Redesigning an antibody Fv against a TfoX N-terminal domain-containing protein

The target was the TfoX N-terminal domain-containing protein from Parcubacteria group, and the binder was an antibody Fv with a heavy chain (HC) and a light chain (LC). Nobody measured binding; the structures and the effects described here all came from a prediction model. Numbering runs sequentially along each chain as shown.

Target sequence: MSTSAEYTDYVLDQLSSLGVIHTSKMFGGVLLIIYGTQLGVIIEDILYFKVTAPELQTKLQTQGSQQFTYTRKDKEEPVVIKNWWSVPEEILEDRDKVVDLANITLGREDL

Starting design, HC and LC: VH: EVQLQQSGPELVKPGASVKVSCKASGYDITNYDIYWVKQNHGESLEWIAYIITVFEVAFYNQKFQGKATVTLDKSSSTAFMHLNSLTSEDSAVYYCARGKDSFEFWGQGTLVTVSA VL: QAVVTQESALTTSPGETVTLTCRSSTGALDEGKPMNWVQEKPDHLFSGLIGVGNKRSPGVPARFSGSLTGDKAVLTITGAQTEDEAIYFCALYLNNNLVFGGGTKLTVL

In silico complex, binder last:
Amino acid sequence: MSTSAEYTDYVLDQLSSLGVIHTSKMFGGVLLIIYGTQLGVIIEDILYFKVTAPELQTKLQTQGSQQFTYTRKDKEEPVVIKNWWSVPEEILEDRDKVVDLANITLGREDL
Amino acid sequence: EVQLQQSGPELVKPGASVKVSCKASGYDITNYDIYWVKQNHGESLEWIAYIITVFEVAFYNQKFQGKATVTLDKSSSTAFMHLNSLTSEDSAVYYCARGKDSFEFWGQGTLVTVSA
Amino acid sequence: QAVVTQESALTTSPGETVTLTCRSSTGALDEGKPMNWVQEKPDHLFSGLIGVGNKRSPGVPARFSGSLTGDKAVLTITGAQTEDEAIYFCALYLNNNLVFGGGTKLTVL
Repeated sequence: MSTSAEYTDYVLDQLSSLGVIHTSKMFGGVLLIIYGTQLGVIIEDILYFKVTAPELQTKLQTQGSQQFTYTRKDKEEPVVIKNWWSVPEEILEDRDKVVDLANITLGREDL
Repeated sequence: EVQLQQSGPELVKPGASVKVSCKASGYDITNYDIYWVKQNHGESLEWIAYIITVFEVAFYNQKFQGKATVTLDKSSSTAFMHLNSLTSEDSAVYYCARGKDSFEFWGQGTLVTVSA
Repeated sequence: QAVVTQESALTTSPGETVTLTCRSSTGALDEGKPMNWVQEKPDHLFSGLIGVGNKRSPGVPARFSGSLTGDKAVLTITGAQTEDEAIYFCALYLNNNLVFGGGTKLTVL
């Protein structure tokens, strides 16, 4: 599966007030880097943020966020990437909300 | 308890290579990135590279492009930095640090001495 | 090349307020740019003090605070103590690189 250029451009536009975002292609996705810090990753047209604070993880889960998972064909169980949480569509489509969330995950603001 | 344990000192000749290890314990190494820093003789610090551990993607200071290669072995929770074609200017103490917000935890440093 | 400039040395006394500065050669700093203050104590003992958003690392005393003013990042020690004698480095992300300042040696007499 791939990440579309249209989706990537949309995400970058929604996040543009954060500053200069650098993209880096990787196997299966697109990394978003801001000032040398991971901002997020786009995999299969889903934006994920790195969320380490348990309180924020819980809040996002109640808003429909899910941890990034993938399935290996040679294994029976999905692999869960614990600290990477999808940005809910209703947050992503609201420029103010997605920027506020990004600033919290970047450690610029408190929850 | 979070620890970053680095490999011991290296004494090598010009033109040789070294591989410095940084073993993480007390946390899942894939949860935080690892930064590599050079401390020069005059106590100045230079950033060499960082590796996004969960994706194993490395980013380099342009000055160290071609000199340093950073890698990760997830199964041993160990990050590595390889320095090639060593000269006396590479003699320094090298650190790994767990980064993102505040560089809270550092390894103890690895002294590399390049001597004819 | 981007350069980060710090005072080479400062002297203070116990109980005094001292400020350490960190300036970018490329000018303006804003709260969106990551900045870090790192303390080096004798025998290469490094620990992070202040990080993104001028937040203290866990366990760092409240007398340490970070701020931004114009083109400077500032570390303030309010009520310095003898144990604060150390070398203090700032690090700024400039031109796709993390750049350390030269370090400020703080002496507390």

The site combined strands and loops with a short helical stretch. Its nonpolar part included target Met26, Leu31, Ile33, Val41 and Trp84, where HC Phe55 and Phe59 packed. Around this lay polar and charged residues: target Gln38, which hydrogen-bonded HC Asp33, and target Lys50, Lys82 and Asn83 near HC CDR1. The LC covered target Tyr35 and Gly36 and reached the segment from Gly107 to Asp110. Each design below was compared with the working design, meaning the best one so far.

1. The first design combined HC p.Asn31Asp + LC p.Tyr93Trp. In CDR-H1, HC Asn31 made a backbone hydrogen bond to target Lys50 and a side-chain hydrogen bond to target Asn83. In CDR-L3, LC Tyr93 packed on target Tyr35 and Gly36. Predicted affinity was far higher, and both edits entered the working design. HC Asp31 kept the old bonds and added a salt bridge to target Lys82, as did the unchanged HC Asp28. LC Trp93 packed on the same two residues. The new negative charge beside a lysine probably helped, though the tryptophan's share was not separated.

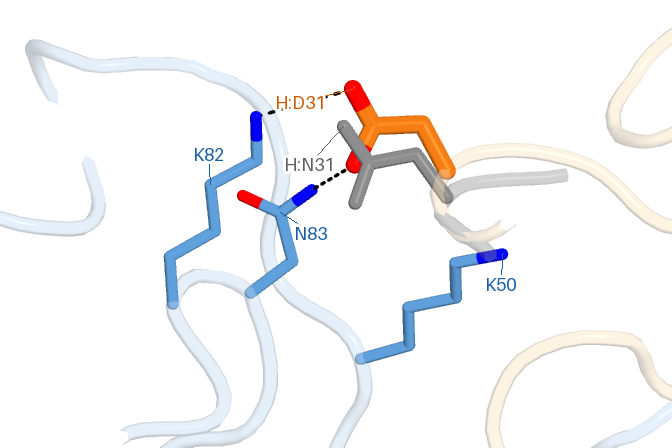
HC p.Asn31Asp with the old side chain in gray, the new one in orange, and target Lys50, Lys82 and Asn83 in blue. Here and below, any dashes link polar atoms that lie close in one sampled model; the text goes by what most predictions agree on, which may be fewer bonds.

2. Next came HC p.Tyr32Trp + HC p.Val57Trp + LC p.Gly32Asp + LC p.Lys55Arg. HC Tyr32 only grazed target Lys50, while HC Val57 packed on target Met26 and Leu31. The backbone of LC Gly32 hydrogen-bonded target Arg108, and LC Lys55 held the backbone of target Gly107 and formed a salt bridge with target Asp110. This design underperformed badly in silico, and the working design stood. The model offered no trustworthy placement, so new contacts could not be read. Tryptophan's bulk at HC 57 may have been too much, but four edits shared the loss.

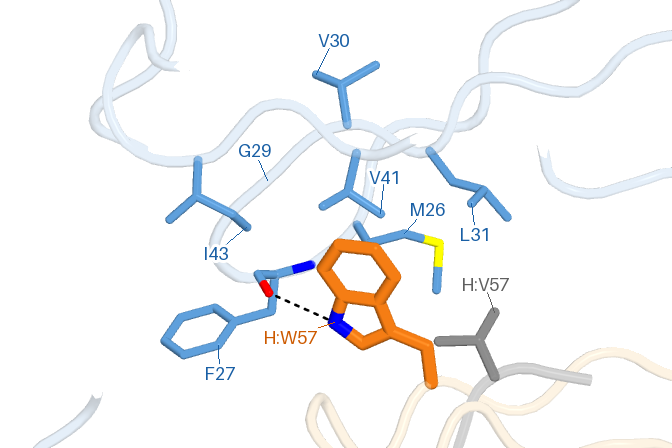
HC p.Val57Trp near target Met26, Leu31 and Val41.

3. HC p.Asp33Leu + HC p.Phe59Tyr + LC p.Gly53Gln + LC p.Trp93Arg were tested together. HC Asp33 hydrogen-bonded target Gln38, and HC Phe59 packed on target Ser24, Leu31 and Ile33. LC Gly53 lightly touched target Gly107; LC Trp93 lay on target Tyr35 and Gly36. Predicted binding was much weaker, so none of the edits was kept. Again the pose was too uncertain to interpret. Leucine's side chain cannot hydrogen-bond as aspartate's did, which may have contributed, but the edits were not tested apart.

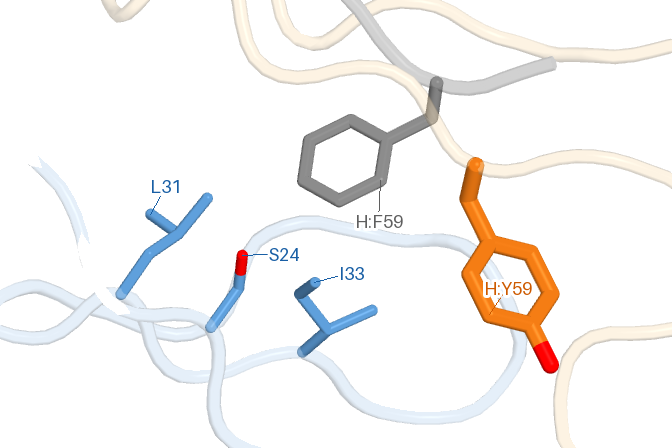
HC p.Phe59Tyr beside target Ser24, Leu31 and Ile33.

4. Two heavy-chain edits followed, HC p.Asp33Trp + HC p.Val54Ala. The aspartate still bonded target Gln38, and HC Val54 packed on target Ile81 and Trp84. Predicted affinity decreased sharply, leaving the working design in place. No reliable arrangement emerged for the new side chains. One edit removed an acid and the other trimmed a nonpolar contact; either loss could have mattered.

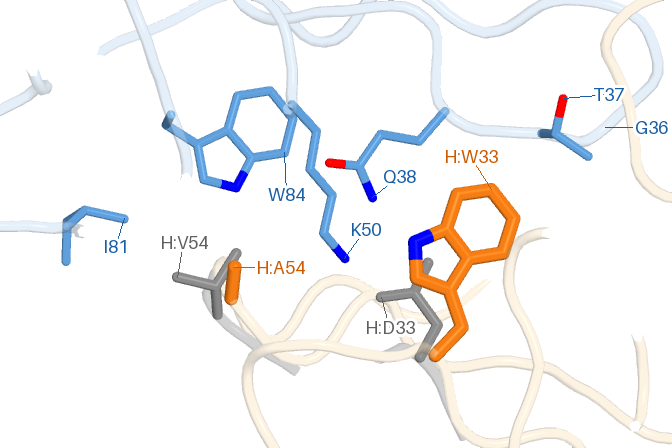
HC p.Asp33Trp and HC p.Val54Ala laid onto the earlier design's pose, with target Gln38, Lys50, Ile81 and Trp84 among the residues drawn.

5. This design carried HC p.Val57Ser + LC p.Asp30Leu. HC Val57 packed on target Met26 and Leu31, whereas LC Asp30 made only slight contact with target Tyr35. Predicted affinity was essentially unchanged, and the edits were not adopted. HC Ser57 merely brushed the same two residues, and LC Leu30 had no lasting contact. Elsewhere, HC Phe55 gained target Phe68 and LC Asn96 bonded the backbone of target Gly36, but the HC Asp28 salt bridge and both LC Lys55 contacts disappeared. The contacts alone did not explain why the result held level.

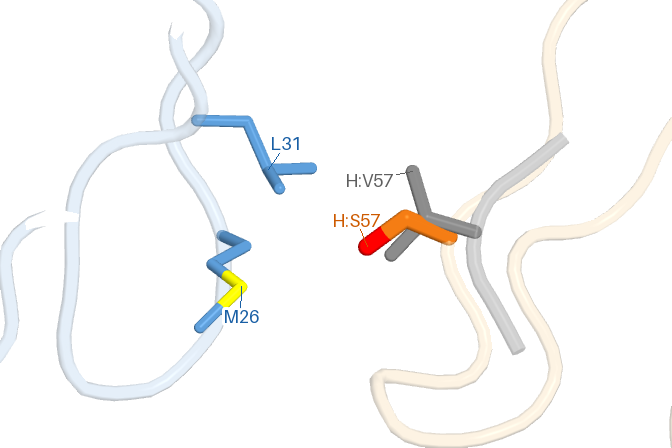
HC p.Val57Ser facing target Met26 and Leu31.

6. HC p.Thr30Gly + HC p.Lys100Ile came next. HC Thr30 sat at the edge of target Lys50, and HC Lys100, in CDR-H3, lightly met target Thr52 and Thr105. The prediction was again a near tie, so the working design did not change. The pose shifted: HC Ile100 packed on target Lys50, Thr52 and Asn83, while HC Gly30 only skimmed target Ile81. HC Asp28 and Asp31 lost their salt bridges to target Lys82, although HC Asp31 formed new hydrogen bonds to target Lys82 and Asn83. Added packing may have offset the lost charge pairs.

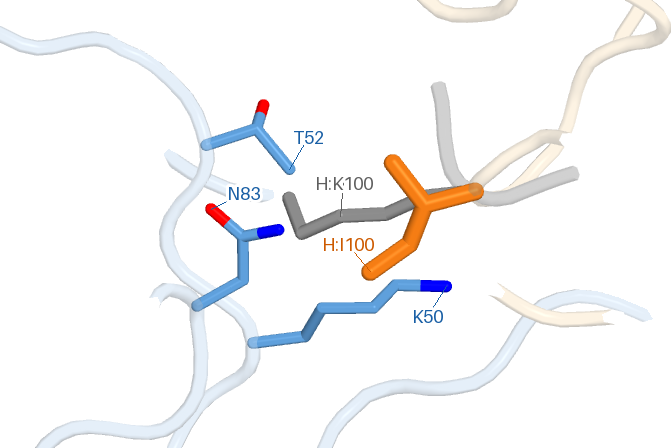
HC p.Lys100Ile near target Lys50, Thr52 and Asn83, with the old binder laid onto the new pose.

7. Two light-chain glycines were replaced in LC p.Gly32Ile + LC p.Gly53Asp. The first made its backbone hydrogen bond to target Arg108, and the second just reached target Gly107. Predicted binding was far weaker, and both glycines stayed. The model could not settle on a pose. A branched side chain at LC 32, where there had been none, may have crowded the loop, but LC Asp53 could equally have contributed.

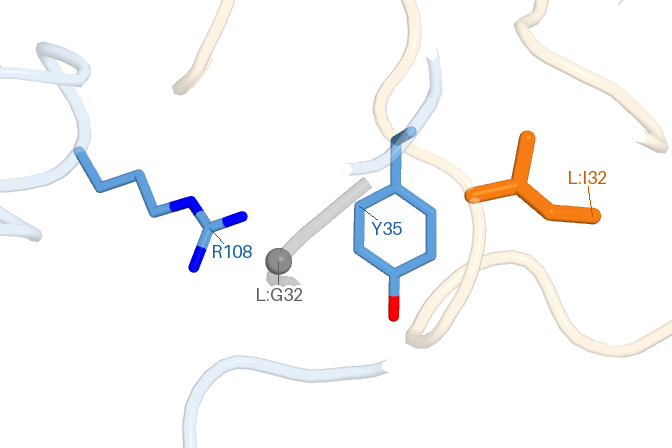
LC p.Gly32Ile near target Tyr35 and Arg108, laid onto the earlier design's pose.

8. LC p.Lys33Gln + LC p.Gly53Ile were then combined. LC Lys33 packed on target Tyr35, and LC Gly53 touched target Gly107 only in passing. This design outperformed the working design in silico and replaced it, carrying both edits forward. Yet LC Gln33 made less contact with target Tyr35, LC Ile53 had no steady partner, and LC Lys55 lost its bond to the backbone of target Gly107. The visible contacts did not account for the gain.

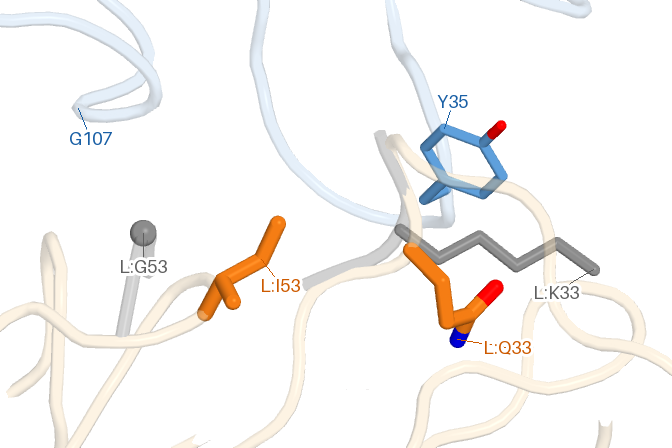
LC p.Lys33Gln and LC p.Gly53Ile near target Tyr35 and Gly107.

9. The edits here were HC p.Tyr50Leu + LC p.Gly32Arg. The side chain of HC Tyr50 hydrogen-bonded the backbone of target Gly36 and packed there; LC Gly32 now only grazed target Tyr35 and Arg108. Predicted affinity was much lower, and the working design was retained. HC Leu50 scarcely touched target Gly36. LC Arg32 reached the backbone of target Ser17, packed on target Leu18 and Arg108, and bonded the latter through its own backbone. Two like charges near each other at target Arg108, plus the lost tyrosine bond, may have outweighed these additions.

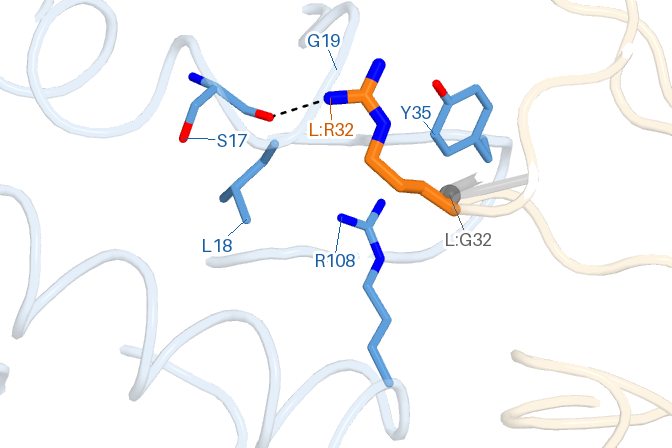
LC p.Gly32Arg near target Ser17, Leu18, Tyr35 and Arg108.

10. HC p.Phe55Tyr + HC p.Phe59Leu altered both aromatic residues of CDR-H2. HC Phe55 packed on target Met26, Leu31, Val41 and Trp84, and HC Phe59 on target Ser24 and Ile33. Predicted binding dropped steeply, so both phenylalanines remained. No dependable pose was available. The polar hydroxyl that tyrosine brought to a largely nonpolar patch may have been costly, but the leucine was not ruled out as the cause.

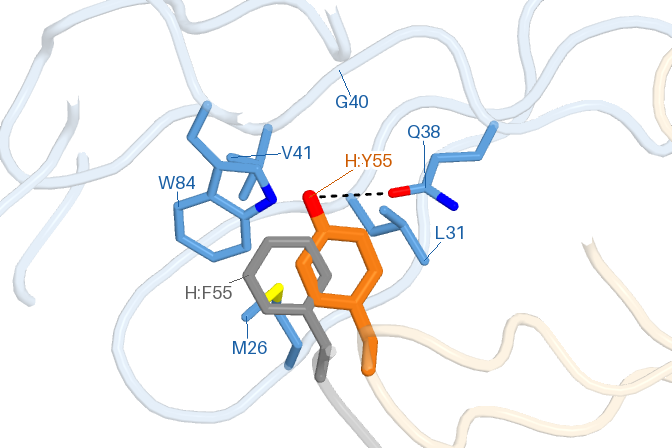
HC p.Phe55Tyr surrounded by target Met26, Leu31, Val41 and Trp84.

11. The same positions changed again in HC p.Phe55Leu + HC p.Phe59Gly, starting from the same aromatic contacts. Predicted affinity was plainly lower, and the working design held. HC Leu55 kept target Met26, Leu31 and Trp84 but lost Val41, while HC Gly59 touched nothing steadily. HC Asp33 gained a salt bridge with target Lys50, and HC Tyr35 took over the bond to the backbone of target Gly36 from HC Tyr50. The likeliest reason was the smaller nonpolar surface offered by the two replacements.

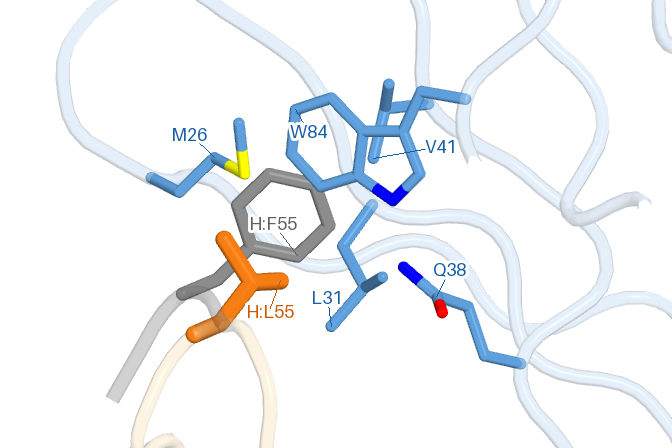
HC p.Phe55Leu against target Met26, Leu31, Val41 and Trp84.

12. Four edits were joined in HC p.Lys100Glu + HC p.Asp101Lys + LC p.Ile53Ala + LC p.Asn95Gly. HC Lys100 packed on target Thr52, and HC Asp101 lightly met target Leu106 and Gly107. LC Ile53 and LC Asn95 had no steady target contact. Predicted affinity increased, and all four edits joined the working design. HC Glu100 packed on target Lys50 and formed a salt bridge with it, HC Lys101 packed on target Gly107, and LC Ala53 packed on target Arg108. LC Gly95 remained without contact. Placing an acid opposite a lysine was a plausible source of the gain, though the credit stayed shared.

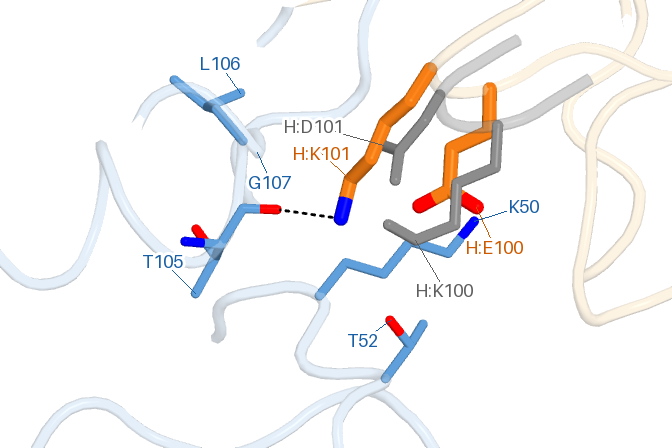
HC p.Lys100Glu and HC p.Asp101Lys near target Lys50, Thr52, Leu106 and Gly107.

13. HC p.Ile52Val + LC p.Asn96Tyr followed. HC Ile52 packed on target Leu31 and Gln38; LC Asn96 hydrogen-bonded target His22 and packed on it. Predicted binding was about the same, and the edits were left out. HC Val52 kept target Gln38 but not Leu31, while LC Tyr96 preserved both interactions with target His22. The replacements were similar enough in contact to make a tie unsurprising.

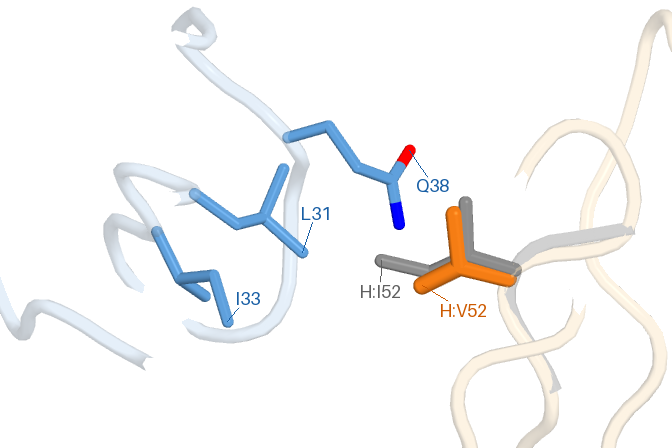
HC p.Ile52Val near target Leu31, Ile33 and Gln38.

14. This design had HC p.Phe55Arg + LC p.Asp30Tyr. HC Phe55 still packed on target Met26, Leu31, Val41 and Trp84, and LC Asp30 now hydrogen-bonded target Tyr35 and packed on it. The design underperformed heavily in silico, and the working design was unchanged. HC Arg55 kept only target Met26 and Trp84, and LC Tyr30 lost its contact. HC Asp33 exchanged target Gln38 for a salt bridge with target Lys50. A positive charge probably suited the nonpolar patch poorly, though the LC edit may also have hurt.

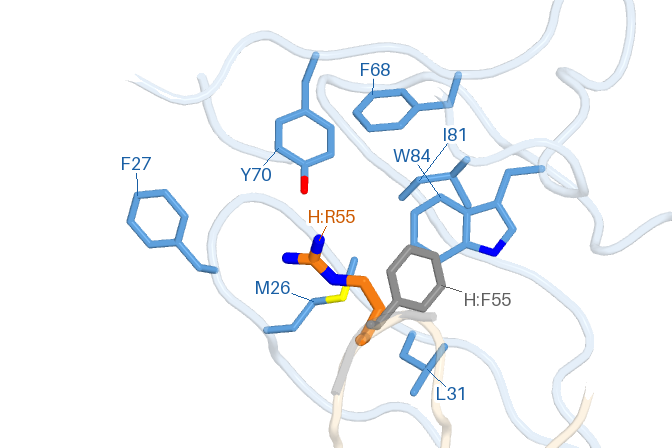
HC p.Phe55Arg near target Met26, Leu31 and Trp84.

15. HC p.Tyr32Val + HC p.Phe55Glu were tried together. HC Tyr32 grazed target Lys50, and HC Phe55 held its usual four nonpolar partners. Predicted affinity was lower, and neither edit was taken up. HC Val32 still only grazed the lysine, while HC Glu55 packed on just target Met26 and Trp84. Hydrogen bonds from HC Asp33 to target Gln38 and from HC Tyr50 to target Gly36 were also lost. Like arginine, glutamate brought charge to a mostly nonpolar patch, a likely disadvantage.

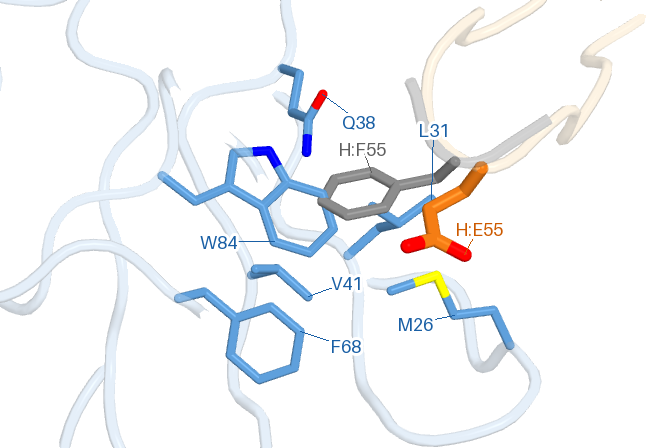
HC p.Phe55Glu near target Met26, Leu31, Val41 and Trp84.

The twelfth design finished as the overall best, with predicted affinity far higher than the start. It carried HC p.Asn31Asp, p.Lys100Glu and p.Asp101Lys, with LC p.Lys33Gln, p.Gly53Ala, p.Tyr93Trp and p.Asn95Gly.

Final design, HC and LC: VH: EVQLQQSGPELVKPGASVKVSCKASGYDITDYDIYWVKQNHGESLEWIAYIITVFEVAFYNQKFQGKATVTLDKSSSTAFMHLNSLTSEDSAVYYCARGEKSFEFWGQGTLVTVSA VL: QAVVTQESALTTSPGETVTLTCRSSTGALDEGQPMNWVQEKPDHLFSGLIGVANKRSPGVPARFSGSLTGDKAVLTITGAQTEDEAIYFCALWLGNNLVFGGGTKLTVL

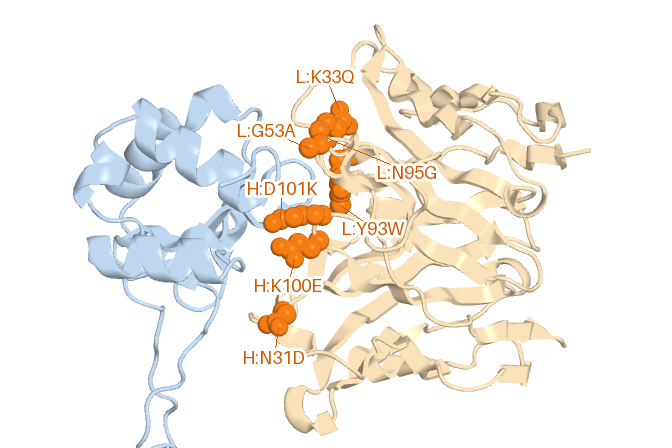
The whole final complex, with the target in pale blue, the binder in pale orange, and the side chains that differ from the start as orange spheres.

What this target wanted, as far as the predictions went, was a nonpolar, aromatic center with acids around it. HC 55 carried the center: phenylalanine was favored, and tyrosine, leucine, arginine and glutamate all appeared in weaker designs, though always with a second edit. HC Phe59 was likewise best kept. HC 57 was more forgiving, since serine cost nothing overall, while tryptophan appeared only in a failed combination; valine at HC 52 was also tolerated.

Near target Lys50 and Lys82, the predictions favored acids at HC 31 and HC 100. Aspartate at HC 33 and tyrosine at HC 50 were worth keeping for their hydrogen bonds to target Gln38 and Gly36. On the light chain, tryptophan at LC 93 suited target Tyr35 and Gly36, and glycine at LC 32 was the safest choice, because aspartate, isoleucine and arginine there all came in losing designs. LC 53 accepted isoleucine and then alanine in improved designs, but glutamine and aspartate there appeared only in poor ones. Because every design combined edits, these are preferences to test one at a time, not settled rules.